The target is the minor capsid protein of Laroyevirus: MEAEFLDLMTQSVTVKPKTGFNGYGMAVRGVDAAYPCHVSIKAGEAPARAGGVVTTTGTAWLAGHFPELDTADAAEVPGLGLTAIVAVQHVYDEAGPHHTVLYFGAA

Starting minibinder: SAQDTARDPVEFQKLLTDKAIEIFKKEAPEALKKDLKEYIKKAYKLIDEAAKKIDAGDLSPEQLFEVANQLHVDASKLTRKMRKKIAEEIANQ

Computed backbone of the complex, before any changes:
């Protein structure tokens, strides 16, 4: 990871995995994880996976590529508190996967 | 709007570029001062061109984010090329 990118990663978000169900119909909760990031708090919109747009309240650029992160998860975000992850973008370059961007908004 | 949200990755790329310039100014040998000036000019031109495409308002939301993603790709290539020049010049001293 480039030094100029890491120099911007001065914050952290805690991702709270969605409670799912096991093969017996019982709720399963994943372990919370902290991710070094750069956070921008700004109202906006992001492309939705199903098409159209989703309203956003902030963005986090993560210090790495995390393909497991999904819109089903929630996050504790500096300056926003507990929020939904409403869109996820995985940014690639000529060397392959580079970093993950999270878009936050109301659930 | 999607246009407003697409400006966030452009502003983020500007922050990245500013950090890269700060690092390269410290690391680049004197022989590369002209190359560094050209890098700075090209990097900001990429950012300005992406911002203009986003601000033109004739793209779909998906196309706006593709402009921002292409900016990252193009800027990363430029930055890697400059970093390689610095490393090669240092090795040849």
């Amino acid at each position: 990871m480039e030094a100029e990118f890491l120099d911007l990663m001065t914050q952290s978000v805690t991702v709270k995995p969605k409670t799912g169900f096991n093969g017996y119909g019982m709720a399963v909760r994943g372990v919370d994880a902290a991710y070094p990031c750069h956070v921008s708090i700004k109202a906006g919109e992001a492309p939705a996976r199903a098409g159209g747009v989703v309203t956003t309240t902030g963005t986090a650029w993560l210090a790495g590529h995390f393909p497991e992160l999904d819109t089903a998860d929630a996050a504790e975000v500096p300056g926003l508190g507990l929020t939904a992850i409403v869109a996820v973008q995985h940014v690639y370059d000529e060397a392959g996967p580079h970093h993950t961007v999270l878009y936050f908004g109301a659930a | 709007s999607a246009q407003d949200t697409a400006r966030d990755p452009v502003e983020f790329q500007k922050l990245l570029t500013d950090k890269a310039i700060e690092i390269f100014k410290k690391e680049a040998p004197e022989a590369l001062k002209k190359d560094l000036k050209e890098y700075i000019k090209k990097a900001y031109k990429l950012i300005d061109e992406a911002a203009k495409k986003i601000d033109a308002g004739d793209l779909s939301p998906e196309q706006l984010f593709e402009v921002a993603n292409q900016l990252h790709v193009d800027a990363s290539k430029l930055t890697r090329k400059m970093r390689k020049k610095i490393a090669e010049e240092i090795a040849n001293q």

All structures and binding effects here were computed and would need confirming by experiment.

## Design 1

Binder Asp8 was changed to Ser and Arg83 to Ile. Asp8 had formed a salt bridge with target Lys42 and touched Trp61; Arg83 had paired with target Glu4 and touched Glu2. All told, the variant was predicted to bind far more weakly than the start, which remained the running best. No reliable binding arrangement emerged, perhaps because both charge pairs were gone.

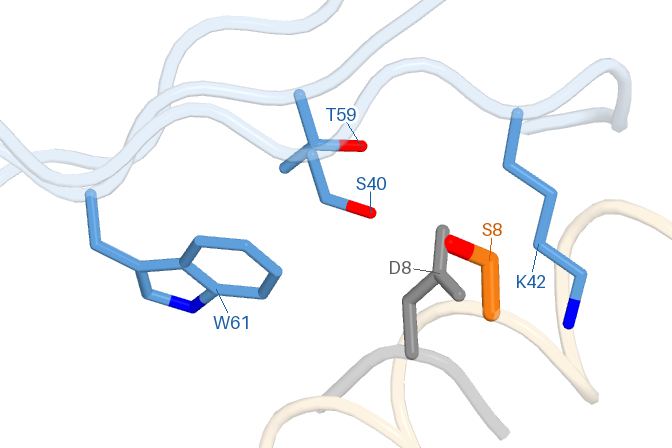
Asp8 to Ser, overlaid on the earlier pose near target Ser40, Lys42 and Trp61, with the old side chain gray, the new orange and target residues blue. Only one of the repeated predictions is pictured each time, with dashes for its possible hydrogen bonds; a bond that most other predictions lack is treated as absent in the text.

## Design 2

Binder Phe12 went to Ala and Glu62 to Leu. Phe12 had nestled among target Phe5, Leu8, Met9, His38 and Trp61, while Glu62 grazed target Pro47. Judged against the running best, the pair greatly diminished predicted binding. The binder could not be placed with confidence, plausibly because alanine left a largely hydrophobic pocket empty.

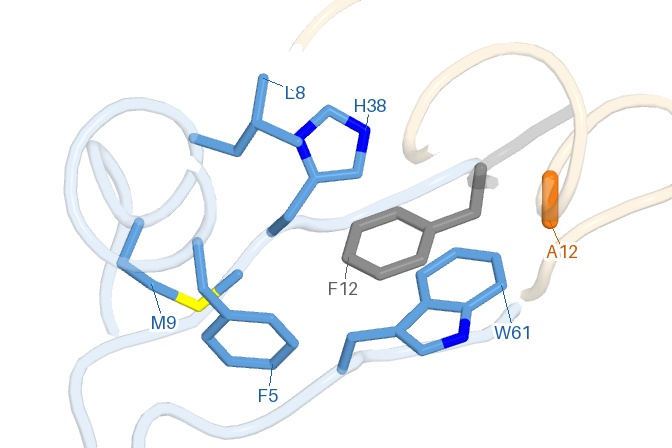
Phe12 to Ala, overlaid on the earlier pose among target Phe5, Leu8, Met9, His38 and Trp61.

## Design 3

Ile23, on the binder's first helix beside target Ala3 and Glu4, went to Arg. His72, on its third helix against target Val91, went to Phe. In the model, this variant looked like a better binder, and it became the running best.

Both positions kept their contacts, while Arg23 added a salt bridge to target Asp7 and Phe72 reached target His98 and His99. Either the charge pairing or the broader ring packing could explain the gain.

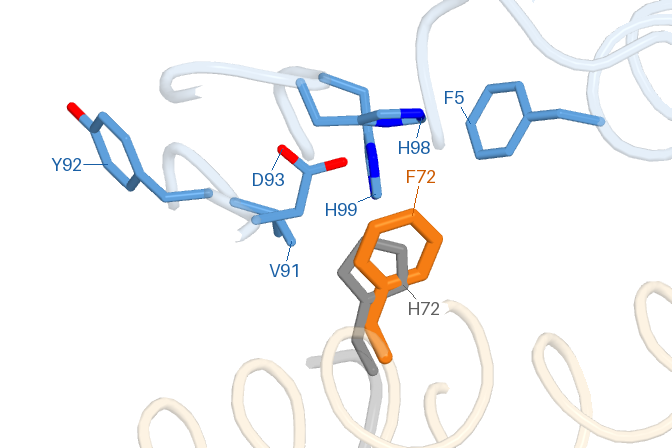
His72 to Phe near target Val91, His98 and His99.

## Design 4

Binder Phe65 was changed to Ile and Phe72 to Tyr. The first had rested on target Ala46, Pro47 and Tyr103, the second on target Val91, His98 and His99. Our model suggested that the pair hindered recognition of the target. Ile65 kept only Pro47, while Tyr72 held its neighbors and hydrogen-bonded to His98. Lost packing or the cost of burying a hydroxyl may have outweighed that bond.

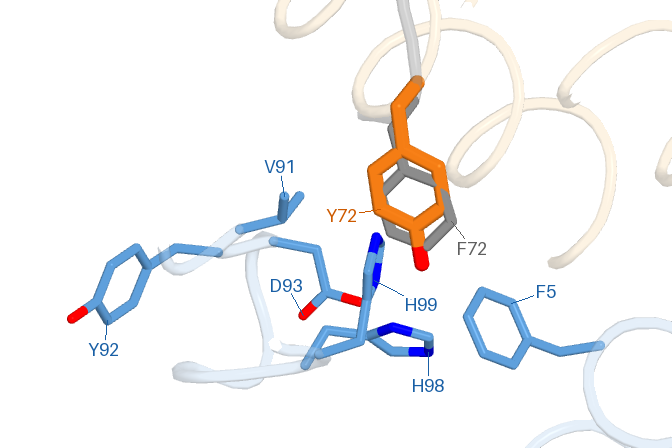
Phe72 to Tyr near target Val91, His98 and His99.

## Design 5

Binder Leu15, against target Leu8, went to Lys, and binder Phe72, on the target's Val91 and histidine patch, went to Asn. Incorporating both was expected to reduce affinity sharply. There was no dependable complex to inspect, but a small polar amide probably replaced the ring poorly.

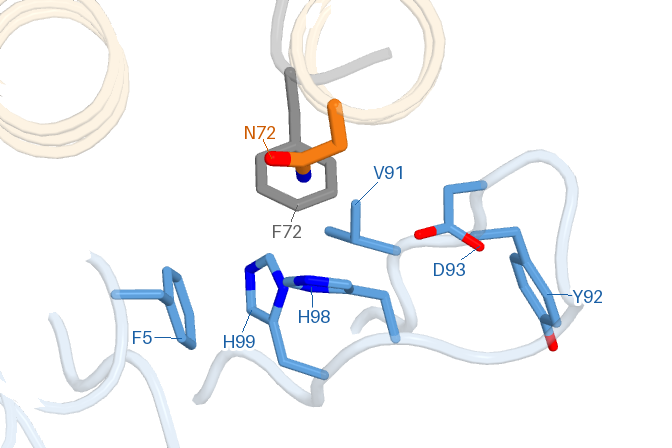
Phe72 to Asn with target Val91, His98 and His99.

## Design 6

Binder Thr5, touching target Gly44, went to Val, and binder Lys19, lying across target Glu4, Asp7 and Leu8, went to Tyr. Taken as a pair, the changes appeared binding-neutral in the prediction and were not kept.

Val5 met target Glu45, Ala46, Pro47 and Val53, and Tyr19 added a hydrogen bond to target Asp7. Losses elsewhere, including binder Asp8's salt bridge to target Lys42, may have canceled these gains.

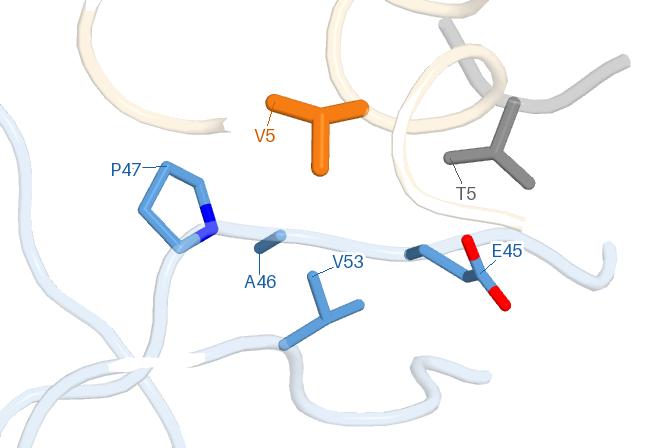
Thr5 to Val near target Glu45, Ala46, Pro47 and Val53, with the old binder overlaid on the new pose.

## Design 7

Binder Ala2, which skimmed target Glu45, went to Ser, and binder Leu15, against target Leu8, went to Pro. All told, the variant was computed to bind more weakly. Ser2 made only glancing contact and Pro15 hardly reached Leu8. Proline, lacking a backbone amide hydrogen, may also have strained the first helix.

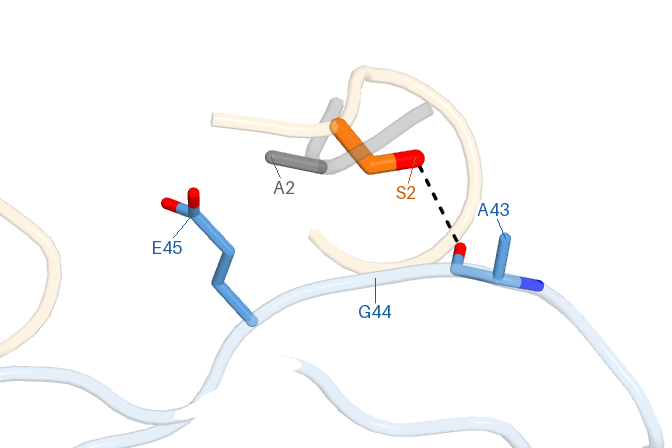
Ala2 to Ser beside target Ala43, Gly44 and Glu45.

## Design 8

Binder Pro9 was changed to His and Ala51 to Ser. Pro9 had just brushed target Trp61; Ala51, on the second helix, had no lasting target contact. Judged against the running best, the pair improved predicted binding, and both were carried forward.

His9 hydrogen-bonded to target Trp61 and Tyr103 and lay against Trp61 and Val101. With Ser51 still outside the interface, the likelier contributor was histidine, whose polar ring can both pack and bond. Removing proline may also have steadied the helix.

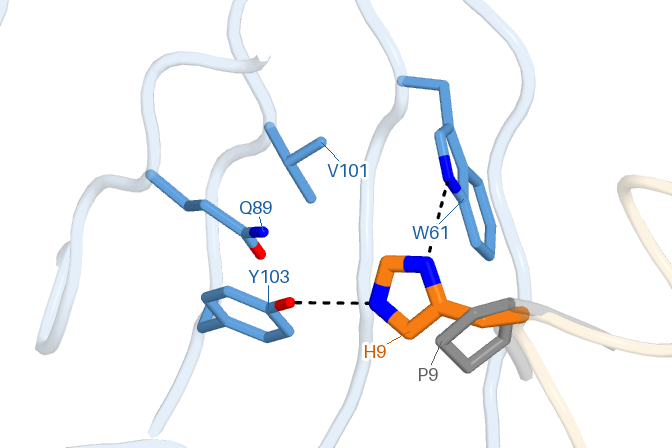
Pro9 to His near target Trp61, Val101 and Tyr103.

## Design 9

Binder Asp4, against target Lys42, went to Leu, and binder Leu15, against target Leu8, went to Lys. The modeled variant looked like neither a better nor a worse binder, so the running best stood. Leu4 only grazed target Ala43. Lys15 kept the Leu8 contact, presumably through its hydrocarbon stem, and hydrogen-bonded to target His38. This tolerance pointed to Asn72 as the likelier problem in design 5.

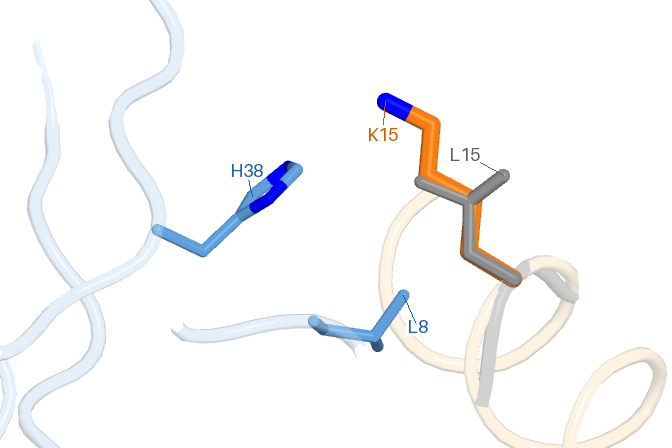
Leu15 to Lys beside target Leu8 and His38.

## Design 10

Binder Lys19 went to Gly and Phe65 to Leu. Lys19 had covered target Glu4, Asp7 and Leu8, and Phe65 target Glu45, Ala46 and Pro47. Our model suggested little effect on recognition, and neither change was kept. Gly19 scarcely reached Glu4, and Leu65 held only Pro47. Binder Pro61 and Glu62 also settled against Pro47, possibly compensating.

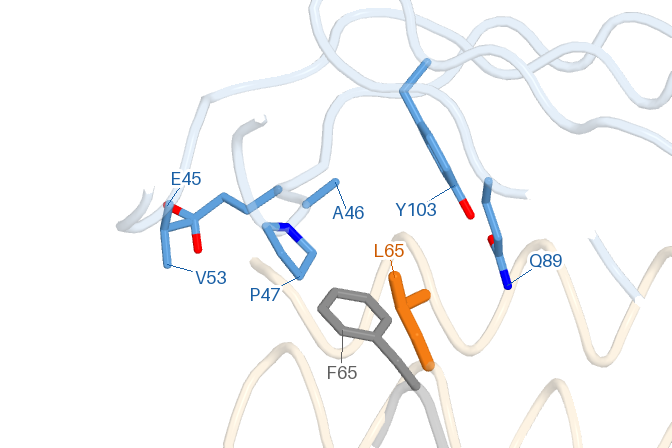
Phe65 to Leu near target Glu45, Ala46 and Pro47.

## Design 11

Binder Phe72, on target Val91, His98 and His99, went to Met. Binder Arg83, engaging target Glu2 and Glu4, went to Ser. Incorporating the two was predicted to reduce affinity. Met72 lost both histidines, Ser83 made no stable contact, and binder Arg23 switched its salt bridge from target Asp7 to Glu4. Losing either the ring or the charge could have been responsible.

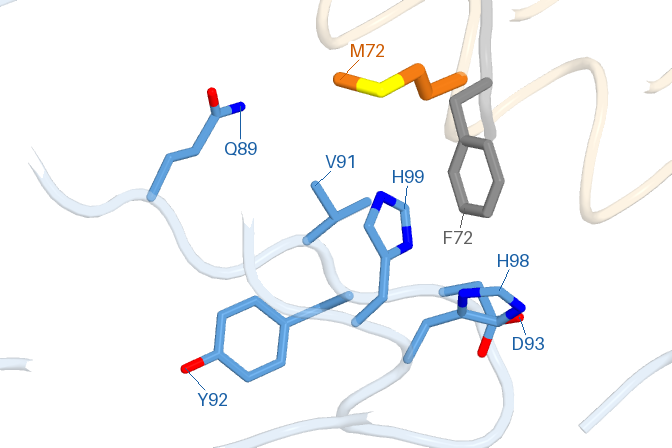
Phe72 to Met near target Val91, His98 and His99.

## Design 12

Binder His9, bonded to target Trp61 and Tyr103, went back to Pro, and binder Phe65, along target Glu45 through Pro47, went to Val. Together, they appeared to disfavor modeled binding strongly. Pro9 touched Trp61 without hydrogen bonding, and Val65 retained only Pro47. Similar trimming at position 65 had been tolerated in design 10, making the loss of histidine the likelier cause.

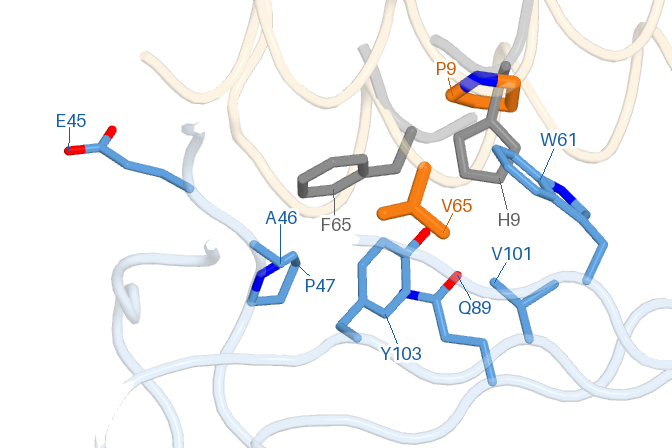
Phe65 to Val and His9 to Pro near target Pro47, Trp61 and Tyr103.

## Design 13

Binder Asp8 went to Ser and His9 to Pro. Asp8 had bonded to target Ser40 and Lys42, and His9 to target Trp61 and Tyr103. All told, the variant was predicted to bind far more weakly. Both replacements made only faint contact, suggesting that these neighboring positions together supplied a polar anchor.

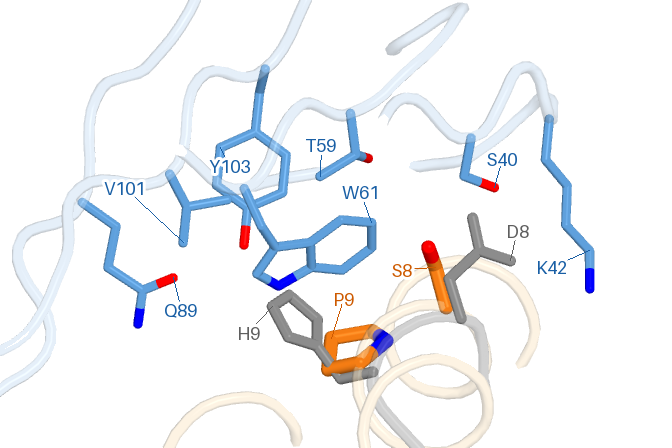
His9 to Pro and Asp8 to Ser near target Ser40, Lys42, Trp61 and Tyr103.

## Design 14

Binder Ser1, whose backbone bonded to that of target Glu45, went to Thr. Binder Ser76, hydrogen-bonded to target Asp93, went to Lys. Judged against the running best, the pair diminished computed binding.

Thr1 kept the backbone bond, while Lys76 formed salt bridges with target Glu2 and Asp93 and touched His98. These contacts did not explain the decline.

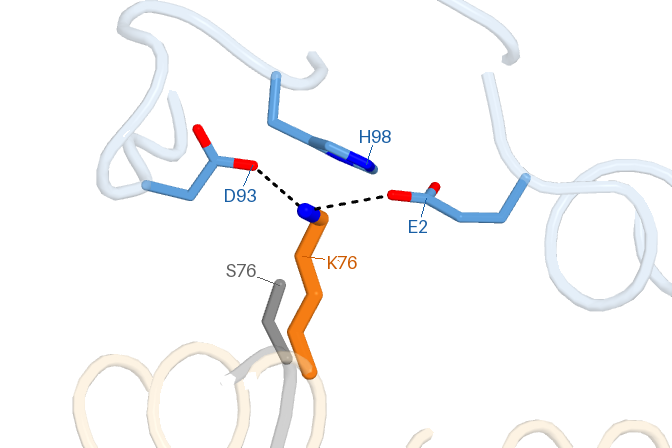
Ser76 to Lys beside target Glu2, Asp93 and His98.

## Design 15

Binder Arg7, in marginal contact with target Lys42, went to Ser, and binder Phe65, along target Glu45 through Pro47, went to Asn. In the prediction, the variant looked about as good a binder as the running best, and it was not kept. Asn65 retained Pro47, and both it and binder Asn69 hydrogen-bonded to target Gln89, perhaps offsetting the lost packing.

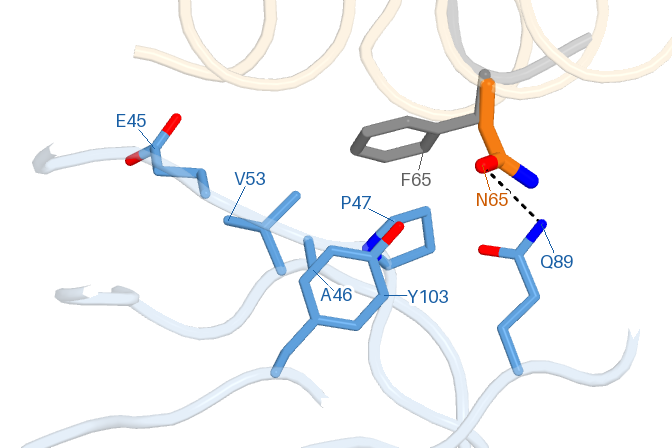
Phe65 to Asn near target Pro47 and Gln89.

## Design 16

Binder Leu16, against target Glu4, Phe5 and Leu8, went to Met, and binder Phe72, against target Val91, His98 and His99, went to Tyr. Our model suggested that the pair hindered recognition. Met16 lost Glu4; Tyr72 hydrogen-bonded to His98 but no longer packed against it. Binder Ser76 also lost its bond to target Asp93. This second decline with tyrosine hinted that its hydroxyl fit poorly, though it was never tested alone.

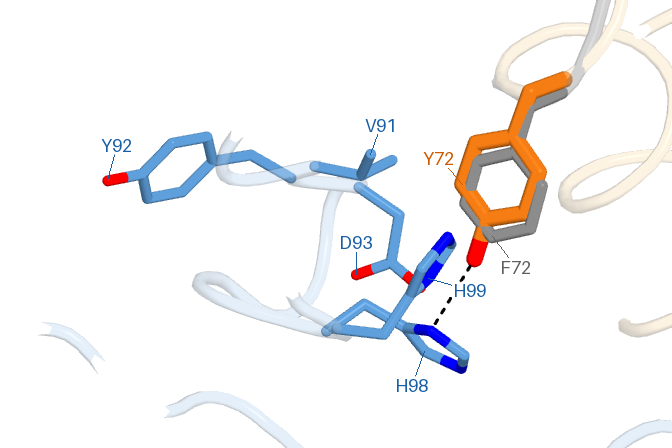
Phe72 to Tyr near target Val91, Asp93, His98 and His99.

## What the predictions favored

Design 8 was the best overall, predicted to bind far better than the start in a confidently modeled complex. It carried Pro9 to His, Ile23 to Arg, Ala51 to Ser and His72 to Phe.

Final sequence: SAQDTARDHVEFQKLLTDKAIERFKKEAPEALKKDLKEYIKKAYKLIDEASKKIDAGDLSPEQLFEVANQLFVDASKLTRKMRKKIAEEIANQ

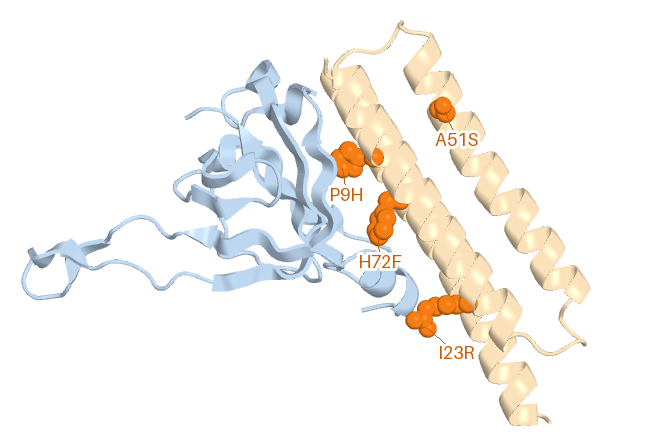
The final complex, with the target pale blue, the binder pale orange and side chains differing from the start as orange spheres.

Changes always came in pairs, so preferences at single positions were inferred. On the binder's first helix, the predictions favored an acid at 8 for target Lys42, a hydrogen-bonding ring at 9 for target Trp61 and Tyr103, a large hydrophobe at 12 for the pocket around target Phe5, and possibly arginine at 23 for target Asp7. On the third helix, they favored phenylalanine at 72 against target Val91, His98 and His99, a small polar residue at 76 beside target Asp93, and arginine at 83 for target Glu4.

Binder positions 4, 5, 7 and 19 tolerated the substitutions tried, as did 15 with Lys and 65 with Leu or Asn. The predictions argued against proline at 9 or 15, lysine at 76, shrinking Phe12, removing the charges at 8 and 83, and replacing Phe72 with Tyr, Met or Asn.